# Study Guide: Reading Edits at a Helical Binding Site

## The starting design and how it sits

The target is a cyclic nucleotide-binding domain-containing protein from Chloroflexota. The binder is a minibinder of 90 residues. Every structure and every binding outcome below is inferred by computation; none has been measured.

Target sequence: METLEPILTKHPFFAGLEKHYLELLTGCASNERYDAGEYLFREGDVASKFFIIRHGRVSVEVGVPGGSTILYTHDEGDVVGWSWLFSPYHWHYSGRAMELTRVIALDGVCLRTKCEQDPVLGYEFMKRFSHKMMQSLDFTRIQLLDLYGLHKDEATNR

Starting design: MTDEEKVIILLEKVLSKSEKEQKEVLNSVIEYTGIKDDTKNFLAGIIYKNMSPKFKLMIVFVIAEELGKIDELMKALAKYELKKLKKKNN

Structure prediction before any mutation:
Amino acid sequence: METLEPILTKHPFFAGLEKHYLELLTGCASNERYDAGEYLFREGDVASKFFIIRHGRVSVEVGVPGGSTILYTHDEGDVVGWSWLFSPYHWHYSGRAMELTRVIALDGVCLRTKCEQDPVLGYEFMKRFSHKMMQSLDFTRIQLLDLYGLHKDEATNR
Amino acid sequence: MTDEEKVIILLEKVLSKSEKEQKEVLNSVIEYTGIKDDTKNFLAGIIYKNMSPKFKLMIVFVIAEELGKIDELMKALAKYELKKLKKKNN
């Protein structure tokens, strides 16, 4: 296999995206491999990449007193790492491979530039981004409600 | 015409405007679409604040489409254009 375009075509995140736009995205793309336990990125580091999971599983983690906690996980056919979109472009959480994980990494500056230059590509990417963000926000909101409910139950059970 | 085609046509029109105009359109669209989920607004507000105006337009138009508010989106843009024309003529 000599190009990344066929790999992007098969990934669910890019379902329905025309070949021309996939070819544009390959200019921002590279293959990367992470063994179980390795970090794709760490909280606080410069966020310059967007990750498309081809195989494996990535945990999203935040630091807490005494260690870290997992907020959620992403599997094959999903994506991770959004802090490259927002100034000051530093990771707000860590991504860690839970098993052997293969990704396509898209350079964040390259990706932003191409989306701003081509409204169709920008629309298509932001459509997929917003759908994933809405799912992620709903997931985080459910977790916050669970914590609030547990806290409330502890007060009531006194 | 599909909702996707409508959104792309509208984006092409507004993304060609000046940054000042893009910010004015953004304000109108947010007001008319009525996105009011407090938790989503809080997290989306942090993300949204730090995006460029072009990305803000892209994501707001896409969210309006996903929420079934294309009619509200089109009305917001029409009212903005009418207001702009009235200023120019008077």
């Amino acid at each position: 296999m000599e190009t990344l375009e066929p790999i992007l075509t098969k990934h669910p995140f890019f379902a329905g995206l025309e070949k021309h736009y996939l070819e544009l995205l390959t200019g921002c793309a590279s293959n990367e491999r992470y063994d179980a336990g390795e970090y794709l990125f760490r909280e606080g580091d410069v966020a310059s990449k967007f990750f498309i999971i081809r195989h494996g599983r990535v945990s999203v983690e935040v630091g807490v007193p005494g260690g870290s906690t997992i907020l959620y996980t992403h599997d094959e056919g999903d994506v991770v790492g959004w802090s490259w979109l927002f100034s000051p472009y530093h990771w707000h959480y860590s991504g860690r491979a839970m098993e052997l994980t293969r990704v396509i990494a898209l350079d964040g500056v390259c990706l932003r530039t191409k989306c701003e230059q081509d409204p169709v590509l920008g629309y298509e990417f932001m459509k997929r981004f917003s759908h994933k963000m809405m799912q992620s926000l709903d997931f985080t909101r459910i977790q916050l409600l669970d914590l609030y409910g547990l806290h409330k139950d502890e007060a009531t059970n006194r | 015409m599909t909702d996707e085609e409508k959104v792309i046509i509208l984006l092409e029109k507004v993304l060609s405007k000046s940054e000042k105009e893009q910010k004015e359109v953004l304000n109108s669209v947010i007001e008319y679409t009525g996105i009011k989920d407090d938790t989503k607004n809080f997290l989306a507000g942090i993300i949204y604040k730090n995006m460029s105006p072009k990305f803000k337009l892209m994501i707001v138009f896409v969210i309006a489409e996903e929420l079934g508010k294309i009619d509200e989106l089109m009305k917001a843009l029409a009212k903005y254009e009418l207001k702009k024309l009235k200023k120019k003529n008077n």

The site on the target is mostly helical. Its centre is greasy and aromatic, with Pro119, Val120, Tyr123, Met126 and Leu137, and charged residues such as Glu116, Glu124 and Lys127 lie among them. A nearby loop adds Phe86 and Ser87.

The starting design meets this surface with three regions. From the binder's helix 1, Val7, Ile8 and Leu11 rest on the target's Tyr123, while Glu12 and Leu15 lie against Pro119. Glu4, in the same helix, forms a salt bridge with Lys127, although it also sits near the like-charged Glu124. From helix 4, Phe55 nestles among Leu85, Arg112, Cys115 and Glu116, Met58 meets Gly122 and Met126, and Val62 reaches Tyr123, Met126 and Lys127. Between them, helix 3 and the loop after it approach Phe86 and Leu137.

The starting design is the first current lead. Each variant is compared with the current lead and replaces it only if its predicted binding is better.

## Met58Leu

Met58 is in the binder's helix 4, on the side facing the target. What happens when one greasy side chain replaces another in Met58Leu?

Prediction: binding is essentially unchanged, so the starting design stays the current lead. Met58 touches the target's Gly122 and Met126, and Leu58 touches the same two residues. A likely reason is that both side chains are greasy and similar in size.

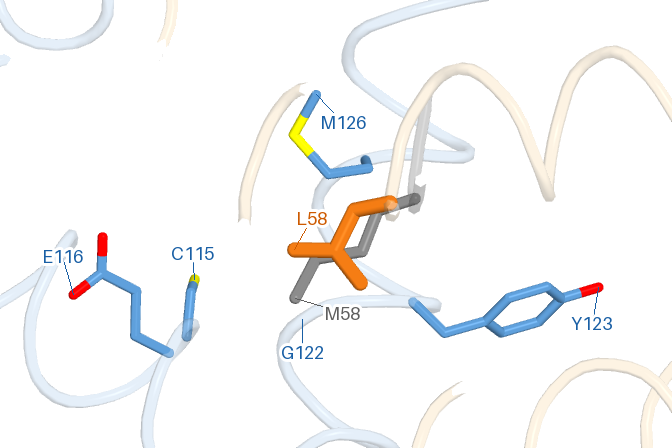
Close-up of Met58Leu near the target's Gly122, Tyr123 and Met126, with the old side chain in gray, the new one in orange and the target's residues in blue. Throughout, dashed lines are the polar contacts of just the one model drawn; the discussion ignores those that don't recur across predictions.

## Ile63Met

Ile63 is further along helix 4, at the edge of the interface. Does Ile63Met matter there?

Prediction: this edit is expected to enhance affinity greatly, and the Ile63Met variant becomes the current lead. The cause is not visible at position 63 itself, where Ile63 only grazes the target's Ser130 and Met63 holds no lasting contact. The changes are elsewhere: Ile8 now reaches Val120, Met58 reaches Cys115, and Glu66 hydrogen-bonds to His131, while Glu65 loses its hydrogen bond to Tyr123. The edit may act indirectly, through a small shift in how the binder sits, but that is an inference.

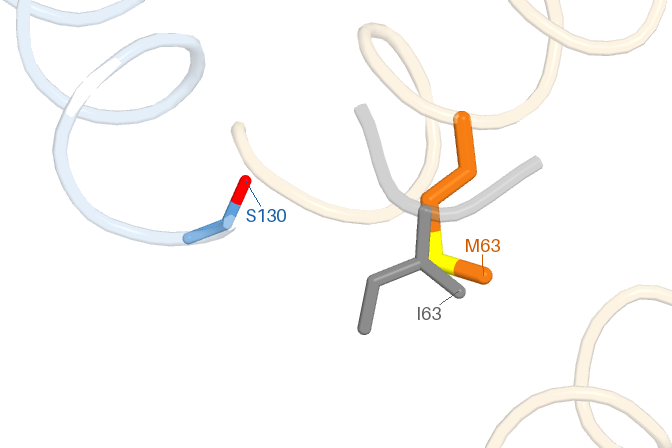
Close-up of Ile63Met with the target's Ser130.

## Asn50Val

Asn50 is in the loop between helices 3 and 4. What does Asn50Val do to a loop that lies beside the target's own loop?

Prediction: binding is sharply reduced, and the current lead stays as it is. Asn50 rests on the target's Phe86, and its backbone hydrogen-bonds to Ser87. The Val50 variant is not placed reliably against the target, so no new contacts can be read. Valine's greasy side chain may suit this loop less well than a polar one.

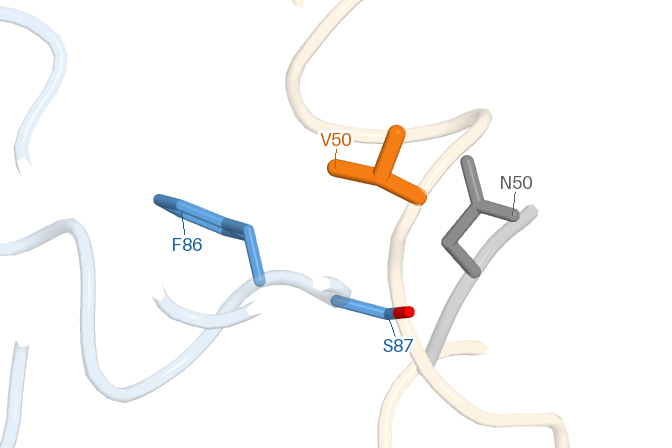
Close-up of Asn50Val with the target's Phe86 and Ser87.

## Phe61Tyr

Phe61 is in helix 4. Phe61Tyr keeps the aromatic ring and adds a hydroxyl group. Is that a small change here?

Prediction: this edit is expected to reduce affinity by a wide margin, so the current lead is kept. Phe61 has only a marginal contact with the target's Tyr123, and the variant has no dependable placement to compare it with. The added polarity may be unwelcome at this position, though so slight a contact does not account for so large a drop.

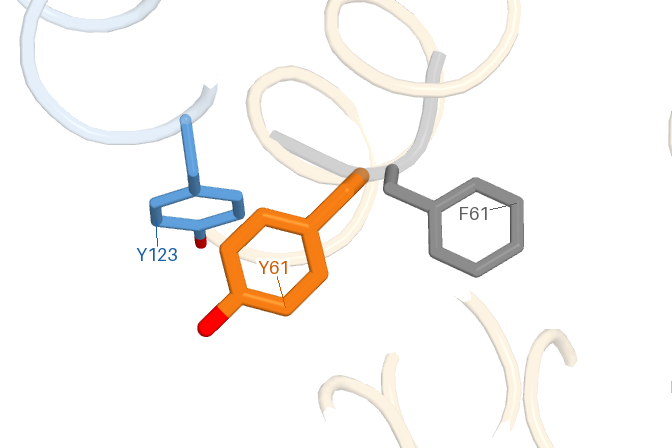
Close-up of Phe61Tyr near the target's Tyr123, with the variant laid onto the earlier design's pose.

## Met58Phe

Position 58 in helix 4 comes up again, this time with an aromatic side chain. How does Met58Phe compare with the current lead?

Prediction: binding is reduced, and the current lead remains. Met58 touches the target's Cys115, Gly122 and Met126; Phe58 keeps all three and adds Tyr123. Away from the edit, however, the salt bridge between the binder's Glu4 and Lys127 is lost. Phenylalanine is bulkier than methionine or leucine, so it may fit less easily and disturb contacts nearby.

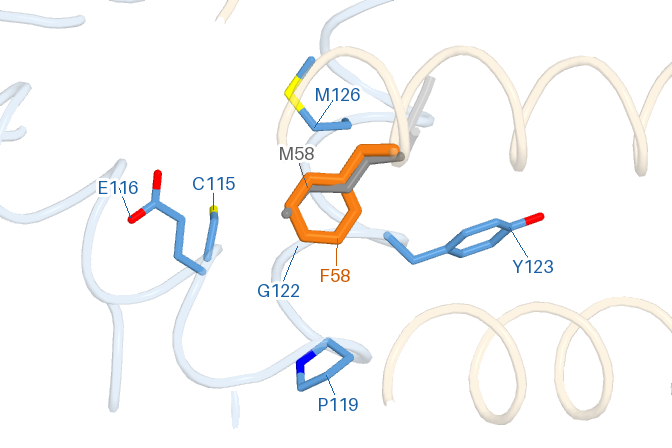
Close-up of Met58Phe with the target's Cys115, Gly122, Tyr123 and Met126.

## Leu43Ile

Leu43 is in helix 3. Leu43Ile swaps it for a side chain with the same atoms, branched differently. Does the shape matter?

Prediction: the variant is expected to bind less well, so the current lead does not change. Leu43 makes only a light contact with the target's Leu137, whereas Ile43 lies against Ser130 and Met133. On contacts alone the variant looks no poorer, so they do not explain the result.

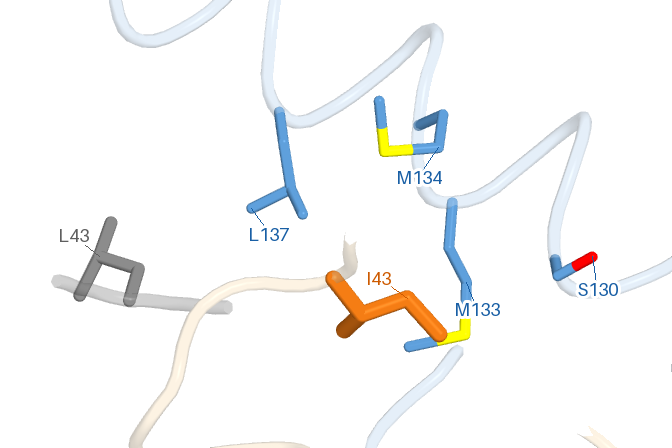
Close-up of Leu43Ile near the target's Ser130, Met133 and Leu137, with the old binder laid onto the new pose.

## Ile8Thr

Ile8 is in helix 1, in the row of residues that faces the target. What does the smaller, more polar side chain of Ile8Thr do?

Prediction: a large loss of binding, leaving the current lead in place. Ile8 lies against both Val120 and Tyr123 of the target, while Thr8 keeps only Tyr123. The likely reason is that threonine is smaller and more polar, and so covers this greasy patch less well.

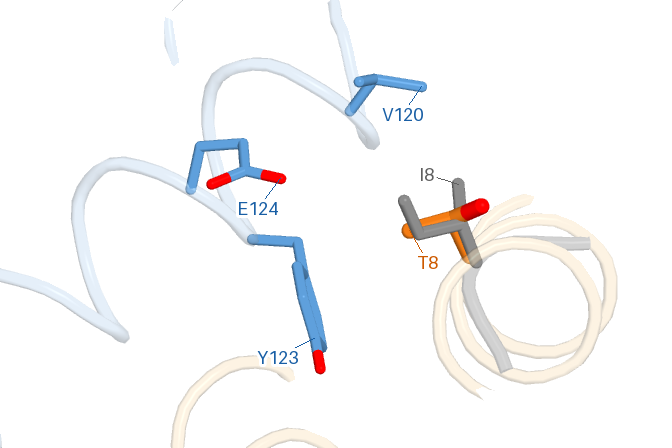
Close-up of Ile8Thr with the target's Val120, Tyr123 and Glu124.

## Phe42Tyr

Phe42 opens helix 3. Like the edit at position 61, Phe42Tyr adds a hydroxyl group to an aromatic ring. What follows?

Prediction: affinity is expected to fall sharply, and the current lead is retained. Neither Phe42 nor Tyr42 holds a lasting contact with the target in this comparison. Elsewhere, Ser52 gains a hydrogen bond to Glu116 and Glu65 gains one to Tyr123, while Met51 lets go of Leu85 and Met58 of Cys115. Greasy contacts are traded for polar ones, but whether that causes the drop is uncertain.

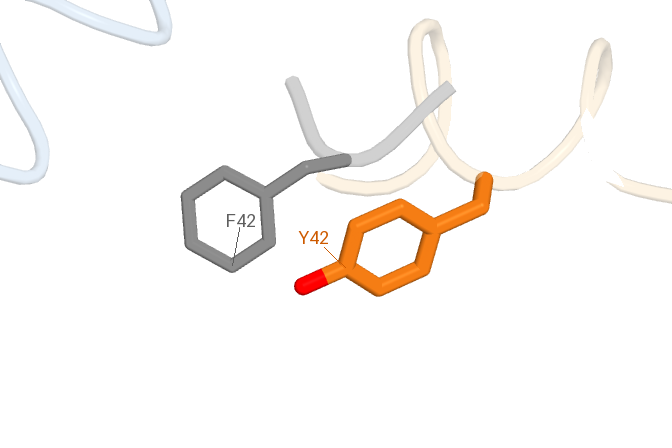
Close-up of Phe42Tyr, with the old binder laid onto the new pose and no target residue close enough to be drawn.

## Asn41Glu

Asn41 is in the loop just before helix 3. Asn41Glu brings in a negative charge. Does the target have a use for it?

Prediction: binding is strongly reduced, so the current lead carries on. Asn41 rests on the target's Arg141, but Glu41 has no lasting contact, even though its charge is opposite to arginine's. Glu65 gains contact with Tyr123, including a hydrogen bond, while Glu4 loses its salt bridge with Lys127. Opposite charges evidently do not guarantee a contact, and the size of the drop remains only partly explained.

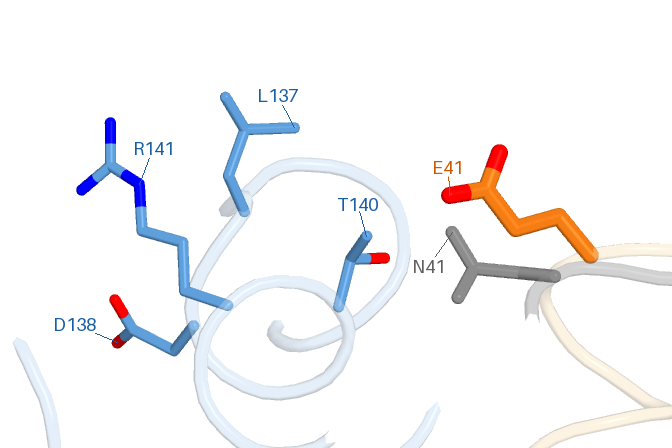
Close-up of Asn41Glu with the target's Leu137, Asp138, Thr140 and Arg141.

## Glu4Leu

Glu4 is near the start of helix 1. Glu4Leu removes its charge and puts a greasy side chain there. Which is better suited to this spot?

Prediction: the edit is expected to reduce affinity greatly, and the current lead holds. Glu4 touches the target's Tyr123 and forms a salt bridge with Lys127, despite sitting close to the like-charged Glu124. Leu4 keeps the Tyr123 contact only, and Met58 also loses Cys115. Leucine has no charge to pair with Lys127, which probably outweighs any relief from the nearby Glu124.

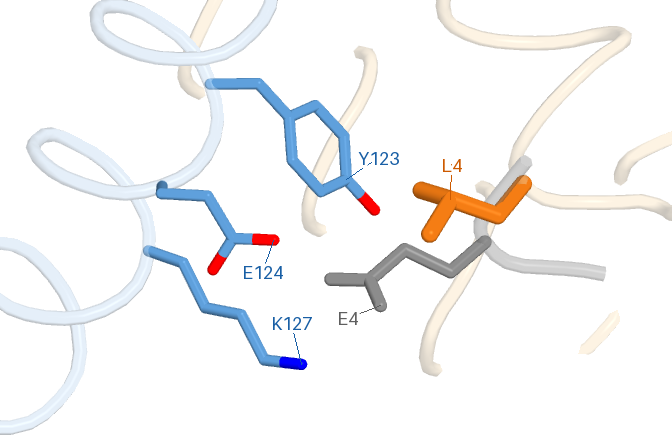
Close-up of Glu4Leu with the target's Tyr123, Glu124 and Lys127.

## Asn50Leu

The loop residue Asn50 is edited once more. How does Asn50Leu fare with its longer greasy side chain?

Prediction: predicted binding is far lower, so the current lead is unchanged. Leu50 still rests on the target's Phe86 and keeps a backbone-to-backbone hydrogen bond with Ser87, but a second hydrogen bond from the binder's backbone to Ser87 is gone. As with valine, a greasy side chain fares poorly here, which suggests that the loop prefers a polar one.

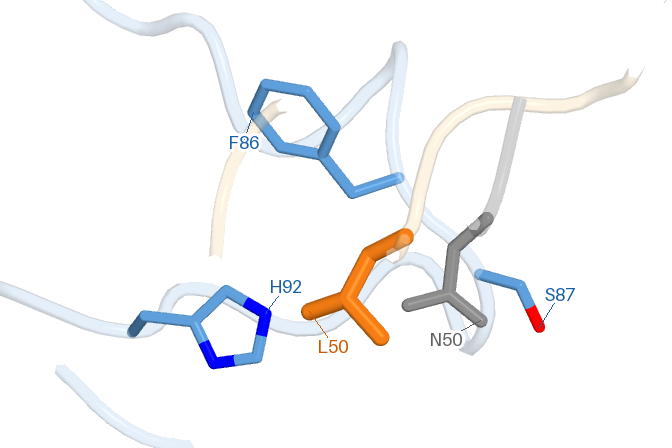
Close-up of Asn50Leu with the target's Phe86, Ser87 and His92.

## Gly45Met

Gly45 is in helix 3, and glycine has no side chain beyond a hydrogen atom. What does Gly45Met change?

Prediction: binding is improved, and the current lead now carries Ile63Met/Gly45Met. Neither Gly45 nor Met45 holds a lasting contact with the target. Elsewhere, Met51 gains Phe86 and Met58 loses Cys115. That exchange is too even to explain the gain, so any benefit from the larger side chain is probably indirect.

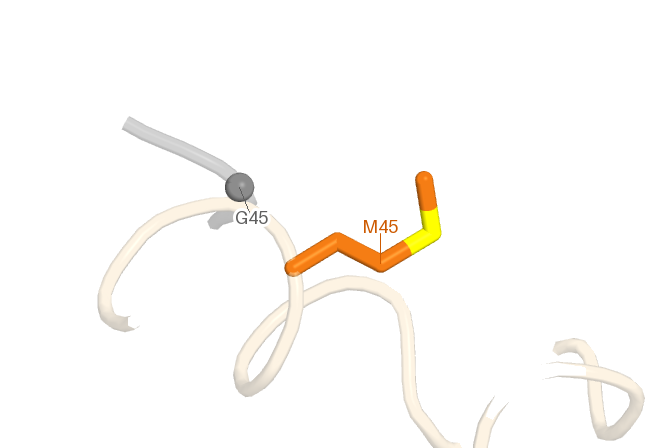
Close-up of Gly45Met, with no target residue close enough to be drawn.

## Gln22Thr

Gln22 is in helix 2, away from the target. Can Gln22Thr affect binding from there?

Prediction: yes, with a large expected loss, so the current lead stays. Position 22 has no lasting contact before or after the edit. Met58 regains Cys115 and Glu65 gains Tyr123, including a hydrogen bond, but the salt bridge between Glu4 and Lys127 disappears. That loss may contribute, yet the contacts do not settle the matter.

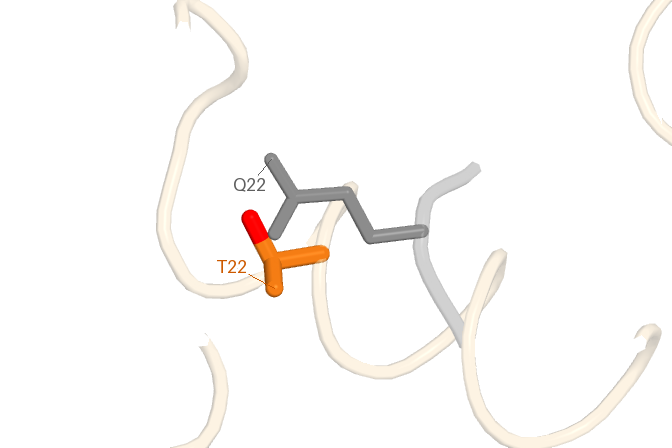
Close-up of Gln22Thr, with no target residue close enough to be drawn.

## Leu15Arg

Leu15 is towards the end of helix 1. Leu15Arg replaces a greasy side chain with a long, positively charged one. Can the site accept it?

Prediction: binding is severely reduced, and the current lead is kept. Leu15 lies against the target's Pro119. With Arg15, the model no longer settles on a trustworthy placement. A charged side chain is probably a poor match for a greasy contact with proline.

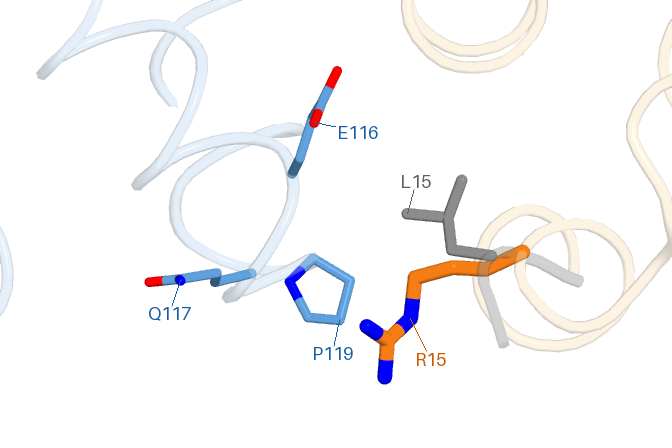
Close-up of Leu15Arg with the target's Glu116, Gln117 and Pro119.

## Glu66Leu

Glu66 is in helix 4, near the edge of the site. Would the greasy side chain of Glu66Leu serve better?

Prediction: affinity is expected to drop a great deal, so the current lead stands. Glu66 touches the target's His131 and hydrogen-bonds to it. Leu66 keeps the touch, adds Lys127 and loses the hydrogen bond. Other greasy contacts appear too, with Met45 reaching Trp82, Val62 reaching Met126 and Met63 reaching Met134, while Lys54 leaves Glu116. More contacts do not bring better predicted binding here.

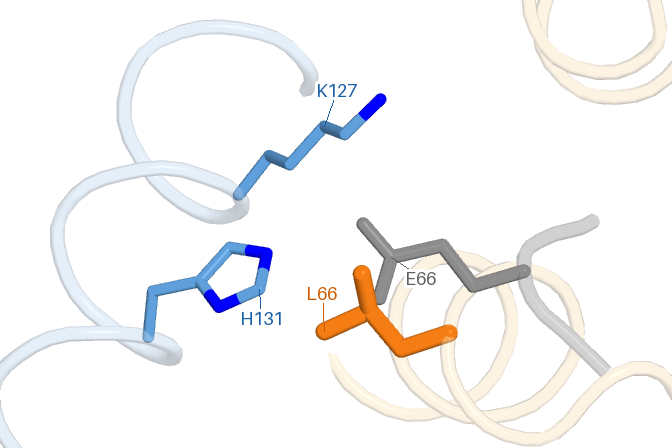
Close-up of Glu66Leu with the target's Lys127 and His131.

## Glu66Lys

Glu66Lys reverses the charge at the same position in helix 4. Is this harder or easier on the interface than leucine?

Prediction: binding is about the same as for the current lead, which is therefore not replaced. Lys66 has no lasting contact with the target, so both the touch and the hydrogen bond to His131 are lost, while Ser52 gains a hydrogen bond to Glu116. The His131 contact therefore seems dispensable. Since glutamate and lysine do equally well and leucine does not, polarity may matter more here than the sign of the charge.

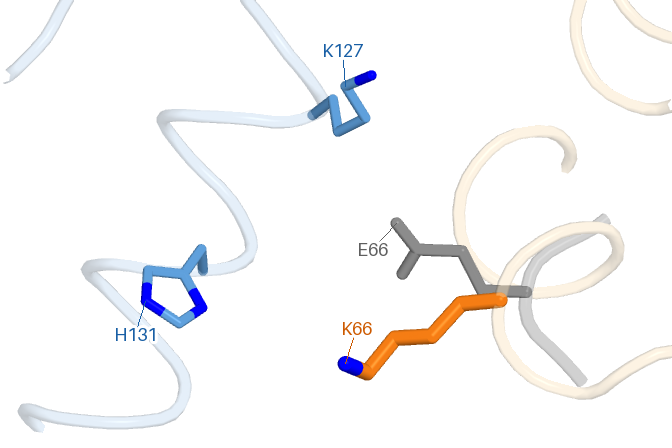
Close-up of Glu66Lys with the target's Lys127 and His131.

## Ile59Pro

Ile59 is in the middle of helix 4. What does Ile59Pro do to that helix and its contacts?

Prediction: a very large reduction in binding, with the current lead again retained. Ile59 rests on the target's Met126, and the Pro59 variant has no reliable placement. Proline usually disrupts the middle of a helix, so the edit probably disturbs the whole surface that helix 4 presents.

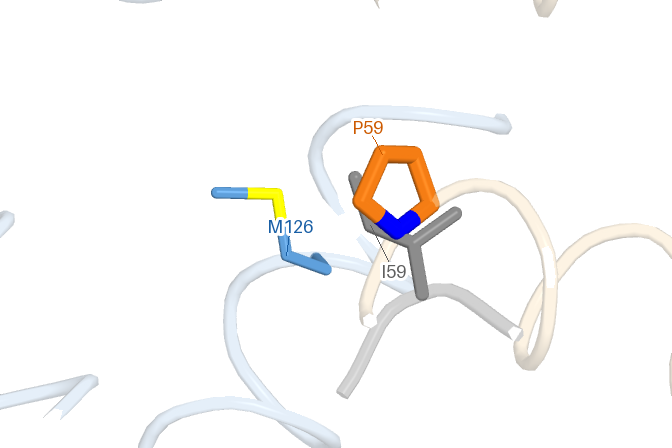
Close-up of Ile59Pro with the target's Met126.

## The final design

The best design overall is the current lead at the end, Ile63Met/Gly45Met. Its binding is predicted to be far better than that of the starting design, and its modelled placement is confident.

Final design: MTDEEKVIILLEKVLSKSEKEQKEVLNSVIEYTGIKDDTKNFLAMIIYKNMSPKFKLMIVFVMAEELGKIDELMKALAKYELKKLKKKNN

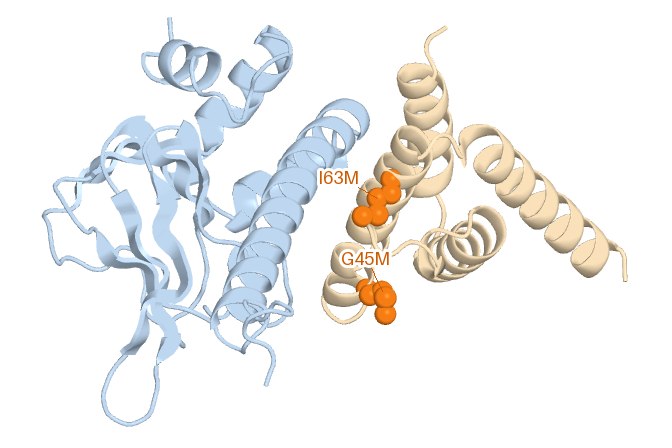
The whole final complex, with the target in pale blue, the binder in pale orange and the side chains that differ from the start shown as orange spheres.

## What this target wants from a binder

The predictions favor a greasy face on helix 1. Ile8 covers the target's Val120 and Tyr123, and Leu15 meets Pro119; a smaller polar residue at 8 or a charged one at 15 is predicted to cost a great deal. Val7 and Leu11 also rest on Tyr123, but they are untested. At position 4, a negative charge that can pair with Lys127 is favored over a greasy side chain.

On helix 4, Phe55, Met58, Ile59 and Val62 form the second greasy face. Position 58 accepts methionine or leucine, while phenylalanine is predicted to be worse. Proline at 59 is best avoided. At 66, either charged residue is predicted to serve, but leucine is not. In the loop beside Phe86 and Ser87, asparagine at 50 is favored over valine and leucine.

Some lessons lie outside direct contact. Methionine at 63 and at 45 improves predicted binding without a lasting contact of its own, while tyrosine at 42 or 61, glutamate at 41 and threonine at 22 are all predicted to hurt, for reasons the contacts only partly show. Nor is a new contact proof of progress: the hydrogen bond between Glu65 and Tyr123 appears in several weaker variants and is absent from the final design.